Engineer: A lysine on the target, 50S ribosomal protein L17 from a Hydrogenedentes bacterium, sits against the heavy CDR3 loop of an antibody Fv.

The target sequence is: MKHRIKHRKLNRLVRERKALMKGLAIRLIEKGRVRTTVARAKELRKFVEPLVTRAKVDTVANRRLVASRLPHKPSVRKLFEDYGAKRFSDRPGGYLRVIKISGFRTGDAARMAEVRWSDRRPGASSRG

The starting Fv is: VH: EVQLQQSGPELVKPGASVKISCKASGYTFTDHHMNWVKQSHGKNLEWIGLINTYNDRIRYNQKFKGKATLTVDKSSRTAYMELLSLTSEDSAVYYCARYVNTASGFDVWGAGTTVTVSS VL: DIQMTQTTSSLSASLGDRVTISCRASQDIRKYLHWYQQKPDGTVNLLIFYANELKSGVPSRFSGSGSGTDYSLTISNLEQEDIATYFCQQSNSSPRTFGGGTKLEIK

The predicted pose of the binder on its target:
Amino acid sequence: MKHRIKHRKLNRLVRERKALMKGLAIRLIEKGRVRTTVARAKELRKFVEPLVTRAKVDTVANRRLVASRLPHKPSVRKLFEDYGAKRFSDRPGGYLRVIKISGFRTGDAARMAEVRWSDRRPGASSRG
Amino acid sequence: EVQLQQSGPELVKPGASVKISCKASGYTFTDHHMNWVKQSHGKNLEWIGLINTYNDRIRYNQKFKGKATLTVDKSSRTAYMELLSLTSEDSAVYYCARYVNTASGFDVWGAGTTVTVSS
Amino acid sequence: DIQMTQTTSSLSASLGDRVTISCRASQDIRKYLHWYQQKPDGTVNLLIFYANELKSGVPSRFSGSGSGTDYSLTISNLEQEDIATYFCQQSNSSPRTFGGGTKLEIK
Repeated sequence: MKHRIKHRKLNRLVRERKALMKGLAIRLIEKGRVRTTVARAKELRKFVEPLVTRAKVDTVANRRLVASRLPHKPSVRKLFEDYGAKRFSDRPGGYLRVIKISGFRTGDAARMAEVRWSDRRPGASSRG
Repeated sequence: EVQLQQSGPELVKPGASVKISCKASGYTFTDHHMNWVKQSHGKNLEWIGLINTYNDRIRYNQKFKGKATLTVDKSSRTAYMELLSLTSEDSAVYYCARYVNTASGFDVWGAGTTVTVSS
Repeated sequence: DIQMTQTTSSLSASLGDRVTISCRASQDIRKYLHWYQQKPDGTVNLLIFYANELKSGVPSRFSGSGSGTDYSLTISNLEQEDIATYFCQQSNSSPRTFGGGTKLEIK
């Protein structure tokens, strides 16, 4: 049986997933790292990295776009004034690392990972 | 008004070195990276490197490692580039240009400093 | 190094024309592409950044487009002051690299 036949239930799941991503993003921006499942960590990277890139172009339109995805004024300010403008100013992407945490199995639990900022100097000439 | 004022033309002999300057005004100097660009024969532009004016970290185009040395003096808001062991191939116009981040481009350029290497 | 190619080195057009200058990257540069104007006196101005963002104070007759490896600068309603050489530049990878330039002349 497909869950898509209950329209209200599907809409609630989408809203809950968006709220989860926003909460994880706020924690990442505030604390510099956050632990979650590997699947959520990869989704969080996909959610946050475009916001950092967008924040490099500081316009009213881009502040509105970022704020619509992440409605938390301190986090938006930090993306534009710290991460986009300064911390990752000479890096075109790859702002986040997903580090899998070994040995965490509780039978039914998904494997865990830590998401953190990747602001150390890259080696090799292929990085910008 | 944001301005980058470069030092005047240099006529130098092969084997010597030269240090050219780029003085910034009208903005917070430590909020932007300073880039240097070489233009040969009024044509090709080559990025030499950048210096982070806050923490002095440098990124060079590998082609210019050992040729160029980038420094800053925060108190005078001045960036410097020293070119070493000059040859005729170093004769060019050298620009300083600031940038905020990789998405912003070089939004302000100096007027250029002509370096002529002749015997 | 990412090679940036501007296949047209020189372009002649009439006042009021629409011209398009092309720039191709040797690999995906993810819109980290900027356009500069160099006037005959050597003055360099940023026109377009991040493929299609117009720098403040630049006339709206300038526009940029493209993604991936293919980018273009369009100048509509060409004016006398647009006599210049136009360079593209990528910031996706180190070293930053420039195209060879396209010289625009008014006939």

Analyst: That is target Lys56, with numbering sequential along each chain rather than by an antibody scheme. Every structure and outcome here is computed, and none is confirmed by experiment.

Engineer: Light Tyr50, in CDR2, rests against target Thr53 and Val57. Would valine in place of Tyr50 disrupt binding?

Analyst: Yes, predicted binding weakens, and the mutant has no reliable placement on the target. Valine is hydrophobic, but probably too short to cover the surface that the ring reaches.

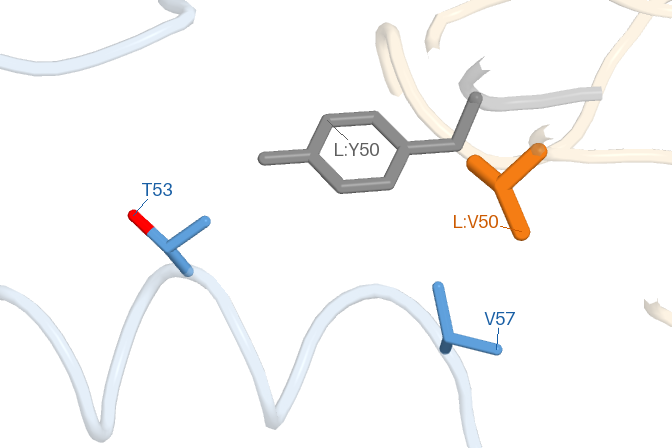
Valine in place of light Tyr50, with the old side chain gray, the new one orange, and target Thr53 and Val57 blue. Each close-up shows one of several predicted models, with close polar atoms joined by dashes; the text counts only contacts that most of the models share.

Engineer: Light Phe49, a framework residue, also lies against target Val57. How do you rate leucine in place of Phe49?

Analyst: Most likely harmful to modelled binding. No dependable pose emerges, but a broad aromatic face may suit this valine better than a branched side chain.

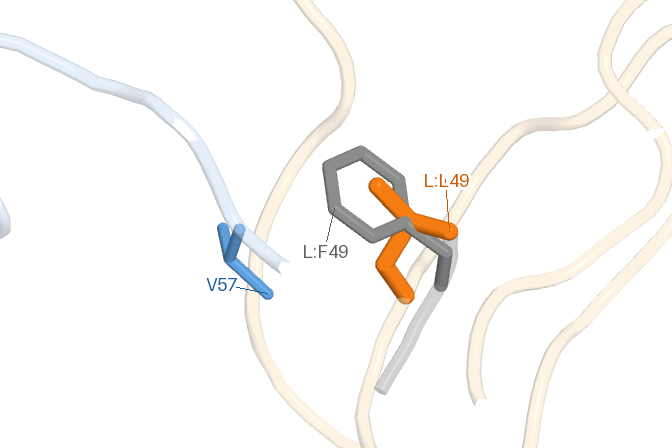
Leucine in place of light Phe49, overlaid on the earlier pose beside target Val57.

Engineer: Heavy Asn101, in CDR3, hydrogen bonds to the backbone of target Lys56 and nestles against that residue and Ser89. Does glutamine in place of Asn101 make a better or a worse binder?

Analyst: A worse one, by prediction, with its contacts uncertain. Glutamine keeps the amide, but its extra methylene may push that group out of register with the target backbone.

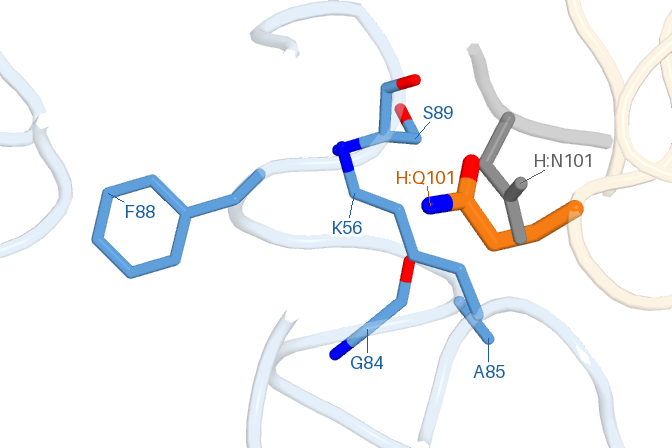
Glutamine in place of heavy Asn101, overlaid on the earlier pose near target Lys56, Gly84 and Ser89.

Engineer: Up, down or flat: where does binding go with tryptophan in place of heavy Asn101, at that same backbone contact?

Analyst: Down, in the prediction, and the Fv finds no convincing position. The indole is plausibly too bulky for the space by target Lys56 and Ser89.

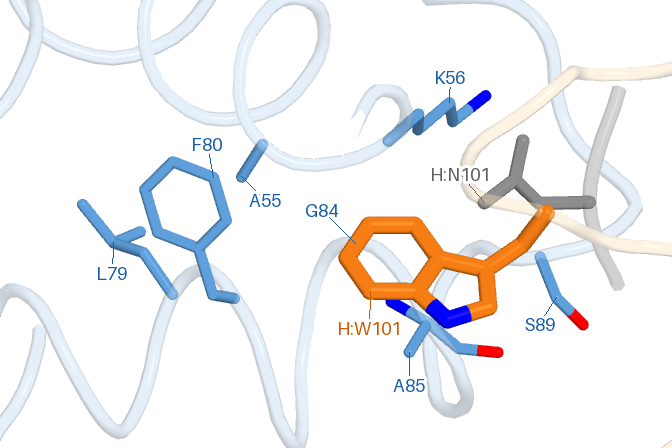
Tryptophan in place of heavy Asn101, overlaid on the earlier pose near target Lys56, Leu79, Phe80 and Ser89.

Engineer: Heavy Asn101 touches a target lysine. How does glutamate in place of Asn101 compare with the running best?

Analyst: It is expected to bind more weakly, with no trustworthy pose to show a salt bridge. The original hydrogen bond goes to the lysine's backbone, so complementing its charge may be no substitute.

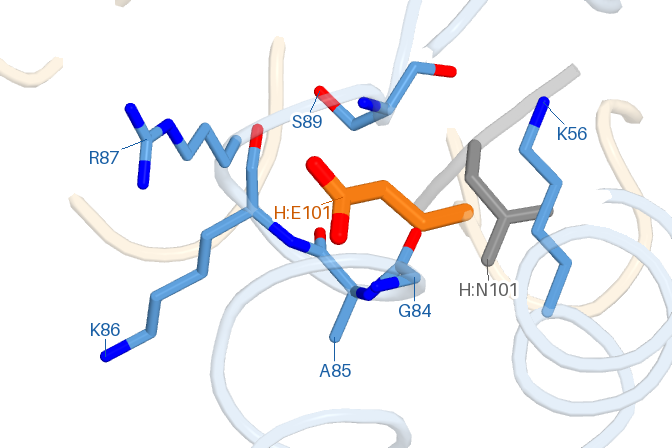
Glutamate in place of heavy Asn101, overlaid on the earlier pose near target Lys56, Lys86, Arg87 and Ser89.

Engineer: Heavy Asp31, in CDR1, has no consistent contact with the target. Would tyrosine in place of Asp31 disrupt binding?

Analyst: Yes, computed binding suffers, and the arrangement of the complex becomes uncertain. The starting contacts don't explain this result.

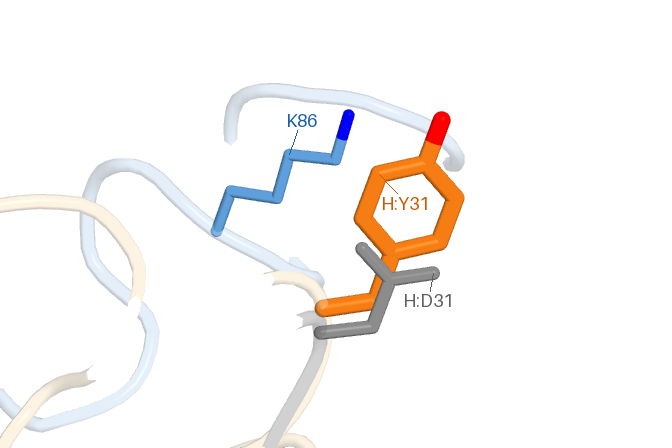
Tyrosine in place of heavy Asp31, shown with target Lys86.

Engineer: Return to heavy Asn101 and its bond to the target Lys56 backbone. Rate aspartate in place of Asn101.

Analyst: Harmful, the prediction suggests, and no clear pose forms. Aspartate is nearly the same shape, so size alone seems insufficient. It adds a charge and lacks the amide nitrogen that can donate a hydrogen bond.

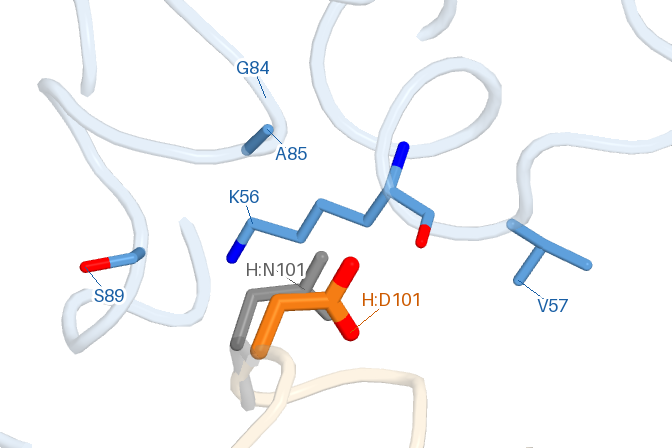
Aspartate in place of heavy Asn101, overlaid on the earlier pose near target Lys56, Gly84 and Ser89.

Engineer: Heavy Asn101 also has its packing against target Lys56 and Ser89. Is the binder better or worse with leucine in place of Asn101?

Analyst: Worse, as modelled, with no dependable contacts to read. Leucine is neutral and of similar size, but its side chain cannot hydrogen bond, which suggests that packing alone is not enough.

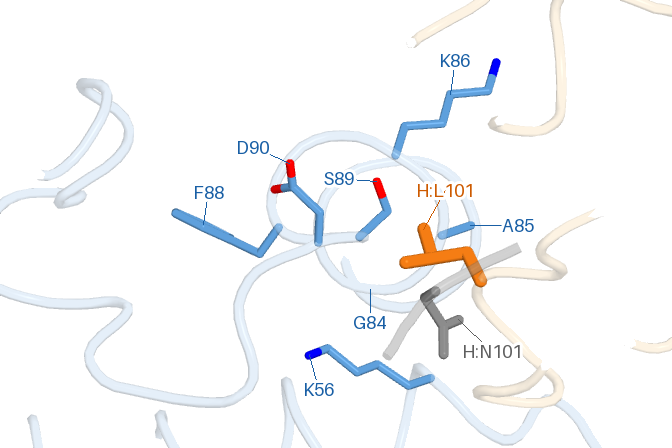
Leucine in place of heavy Asn101, overlaid on the earlier pose near target Lys56, Phe88 and Ser89.

Engineer: Heavy Ala103, also in CDR3, touches target Lys56. Does glutamine in place of Ala103 send binding up or down, or leave it flat?

Analyst: Predicted binding goes down, and the mutant's placement is unresolved. A methyl group may let the loop approach the lysine closely, where a longer side chain would crowd it.

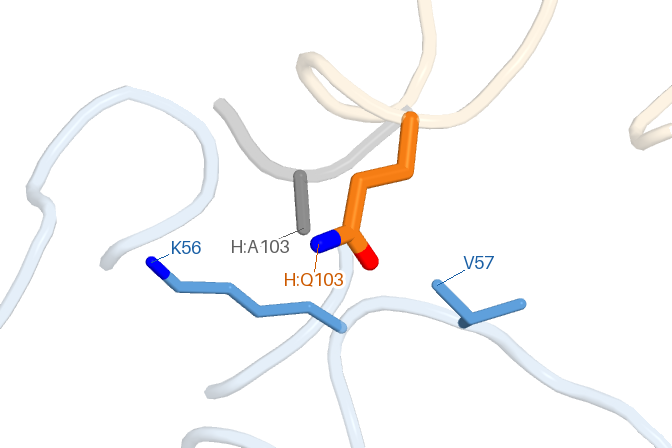
Glutamine in place of heavy Ala103, shown with target Lys56 and Val57.

Engineer: Take histidine in place of heavy Asn101, the amide beside target Lys56 and Ser89. How does it bind relative to the running best?

Analyst: More weakly, by computation, and without a settled pose. Histidine can donate a hydrogen bond, but its ring probably cannot reproduce the fit of the small amide.

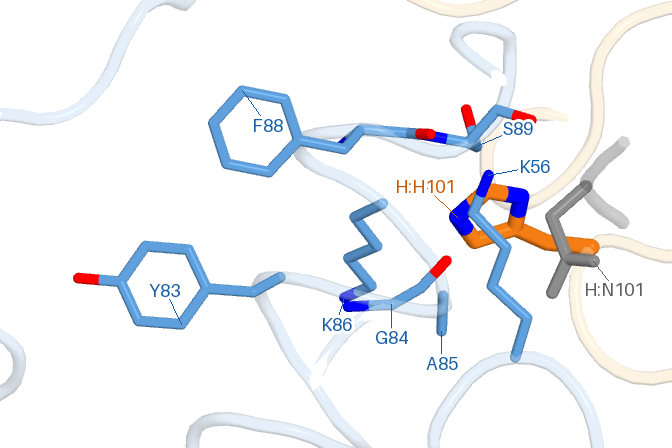
Histidine in place of heavy Asn101, overlaid on the earlier pose near target Lys56, Tyr83, Gly84 and Ser89.

Engineer: Heavy Thr102, in CDR3, hydrogen bonds to target Lys56, pairs backbone to backbone with Ser89 and touches Asp90. Would arginine in place of Thr102 disrupt binding?

Analyst: Yes, binding is predicted to weaken, with no reliable geometry. Although target Asp90 offers an opposite charge, nearby Lys56 and Arg91 may repel the arginine.

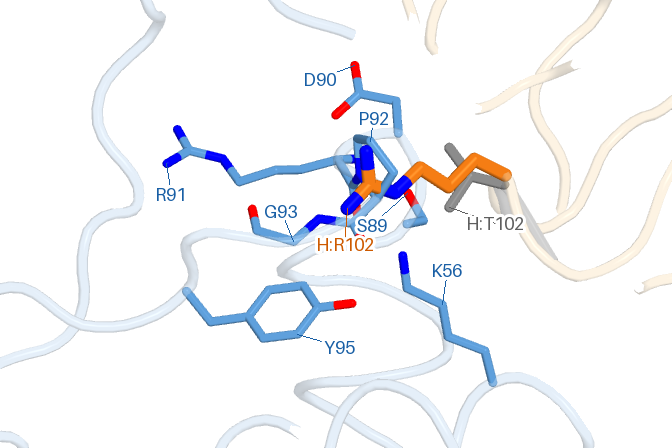
Arginine in place of heavy Thr102, overlaid on the earlier pose near target Lys56, Asp90 and Arg91.

Engineer: Rate asparagine in place of light Tyr50, the ring against target Thr53 and Val57.

Analyst: Most likely harmful to computed binding, and the pose is again uncertain. Small replacements, both polar and hydrophobic, fare worse, which points to the ring's reach. The starting design remains the running best.

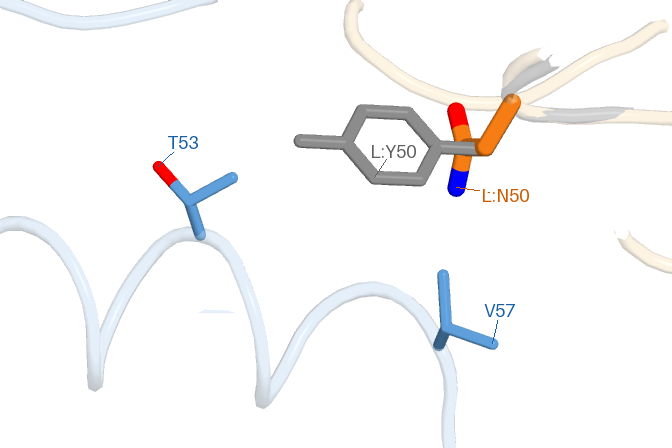
Asparagine in place of light Tyr50, overlaid on the earlier pose beside target Thr53 and Val57.

Engineer: Heavy Thr102 contacts target Lys56, Ser89 and Asp90. Does methionine in place of Thr102 give a better or a worse binder?

Analyst: A better one, by prediction, and it becomes the running best. Methionine keeps the backbone bond to target Ser89 and lies along Lys56, Ser89, Asp90, Arg91 and Pro92. Heavy Val100 gains contact with target Ala85.

The threonine's hydrogen bond to target Lys56 goes, as do those from heavy His33 to target Ser89 and light Tyr32 to target Tyr95. Broader packing by a flexible, uncharged side chain probably outweighs those losses.

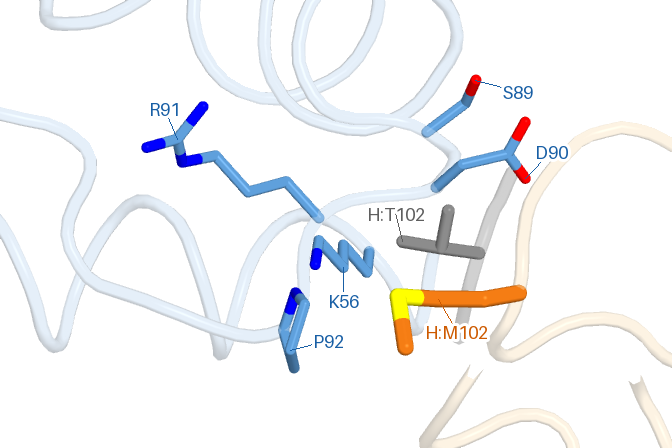
Methionine in place of heavy Thr102, shown with target Lys56, Ser89, Asp90, Arg91 and Pro92.

Engineer: With heavy Met102 carried forward, light Phe49 only grazes target Val57. Is binding up, down or flat with tryptophan in place of Phe49?

Analyst: Up, as modelled, so this change is kept too. Tryptophan covers target Val57 and Thr59, and the pose shifts. Heavy Asp31 gains a salt bridge to target Lys86, while heavy His33 and Asn52 hydrogen bond to the backbones of target Ala85 and Lys86, respectively.

Heavy Tyr99 loses a hydrogen bond to target Asp90, heavy Met102 its packing against target Ser89, and light Glu53 its contact with target Val57. The larger ring plausibly fills a gap, though the benefit may also come through the repositioned heavy chain.

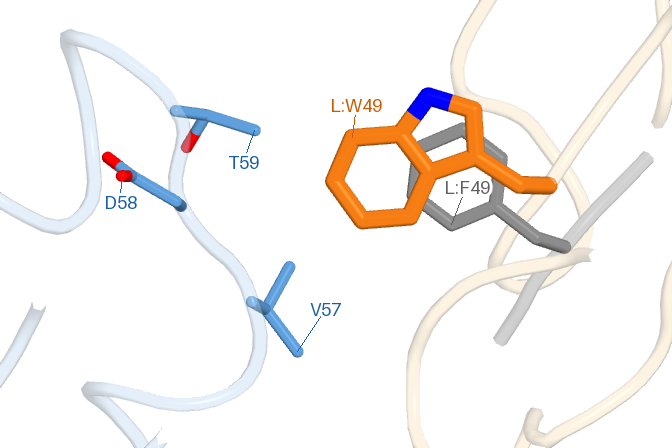
Tryptophan in place of light Phe49, shown with target Val57, Asp58 and Thr59.

Engineer: Heavy His33, in CDR1, now bonds to the backbone of target Ala85. Describe how aspartate in place of His33 compares with the running best.

Analyst: It is predicted to bind more tightly and takes over as the running best. Aspartate hydrogen bonds to target Ser89. Heavy Tyr54 picks up packing against target Arg87, and heavy Met102 against target Lys56, while heavy Val100 leaves target Ala85. These gains apparently outweigh that loss and the like charge of nearby target Asp90.

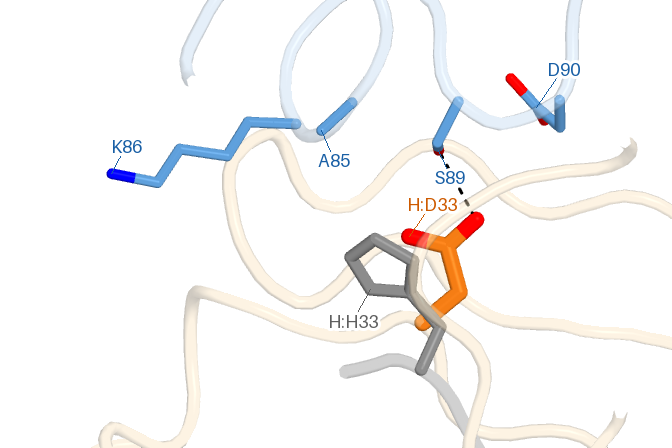
Aspartate in place of heavy His33, shown with target Ala85, Lys86, Ser89 and Asp90.

Engineer: Heavy Met102 now lies against target Lys56, Asp90, Arg91 and Pro92, with its backbone bonded to Ser89. Would arginine in place of Met102 disrupt binding?

Analyst: Yes, predicted binding is far worse, so methionine stays. No credible pose remains. Arginine fares worse than both threonine and methionine here, suggesting that its bulky positive tip is unwelcome near target Lys56 and Arg91.

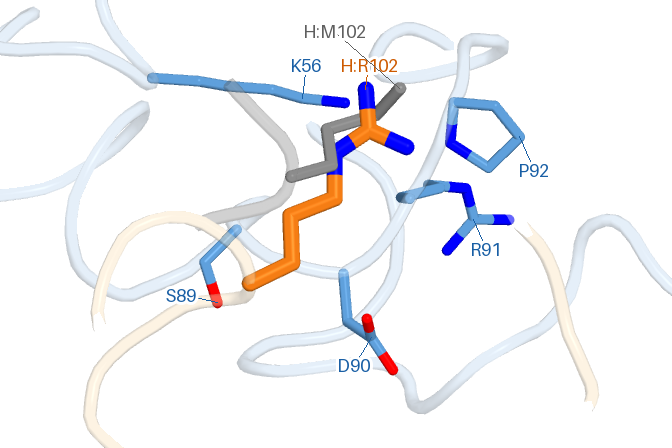
Arginine in place of heavy Met102, shown with target Lys56, Ser89, Asp90, Arg91 and Pro92.

Engineer: Which design is best overall?

Analyst: The one with methionine in place of heavy Thr102, tryptophan in place of light Phe49 and aspartate in place of heavy His33. Its predicted binding is far better than the starting design's, and its interface is modelled with confidence.

Its sequence is: VH: EVQLQQSGPELVKPGASVKISCKASGYTFTDHDMNWVKQSHGKNLEWIGLINTYNDRIRYNQKFKGKATLTVDKSSRTAYMELLSLTSEDSAVYYCARYVNMASGFDVWGAGTTVTVSS VL: DIQMTQTTSSLSASLGDRVTISCRASQDIRKYLHWYQQKPDGTVNLLIWYANELKSGVPSRFSGSGSGTDYSLTISNLEQEDIATYFCQQSNSSPRTFGGGTKLEIK

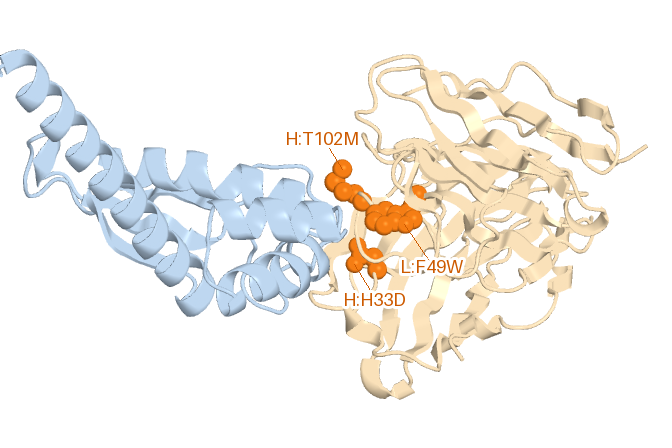
The whole final complex, with the target pale blue, the binder pale orange and the side chains that differ from the start as orange spheres.

Engineer: What does this target want from a binder?

Analyst: The predictions favor a close-fitting heavy CDR3 against target Lys56 and the stretch from Ser89 to Pro92. Heavy position 101 suits asparagine, which in the final design bonds to the backbones of target Lys56 and Gly84. Heavy 102 suits long, uncharged methionine, and heavy 103 does better with alanine than glutamine. On the light chain, they favor large aromatics: Trp49 over target Val57 and Thr59, and Tyr50 over Val57.

Polar contacts surround that core. Heavy Asp33 and Asn52 hydrogen bond to target Ser89, and heavy Asp31 and Arg59 form salt bridges with target Lys86 and Asp90, respectively, although no mutant tests Asn52 or Arg59. The predictions argue against replacing heavy Asn101, putting tyrosine at heavy 31 or arginine at heavy 102, and trading the rings at light 49 and 50 for smaller side chains.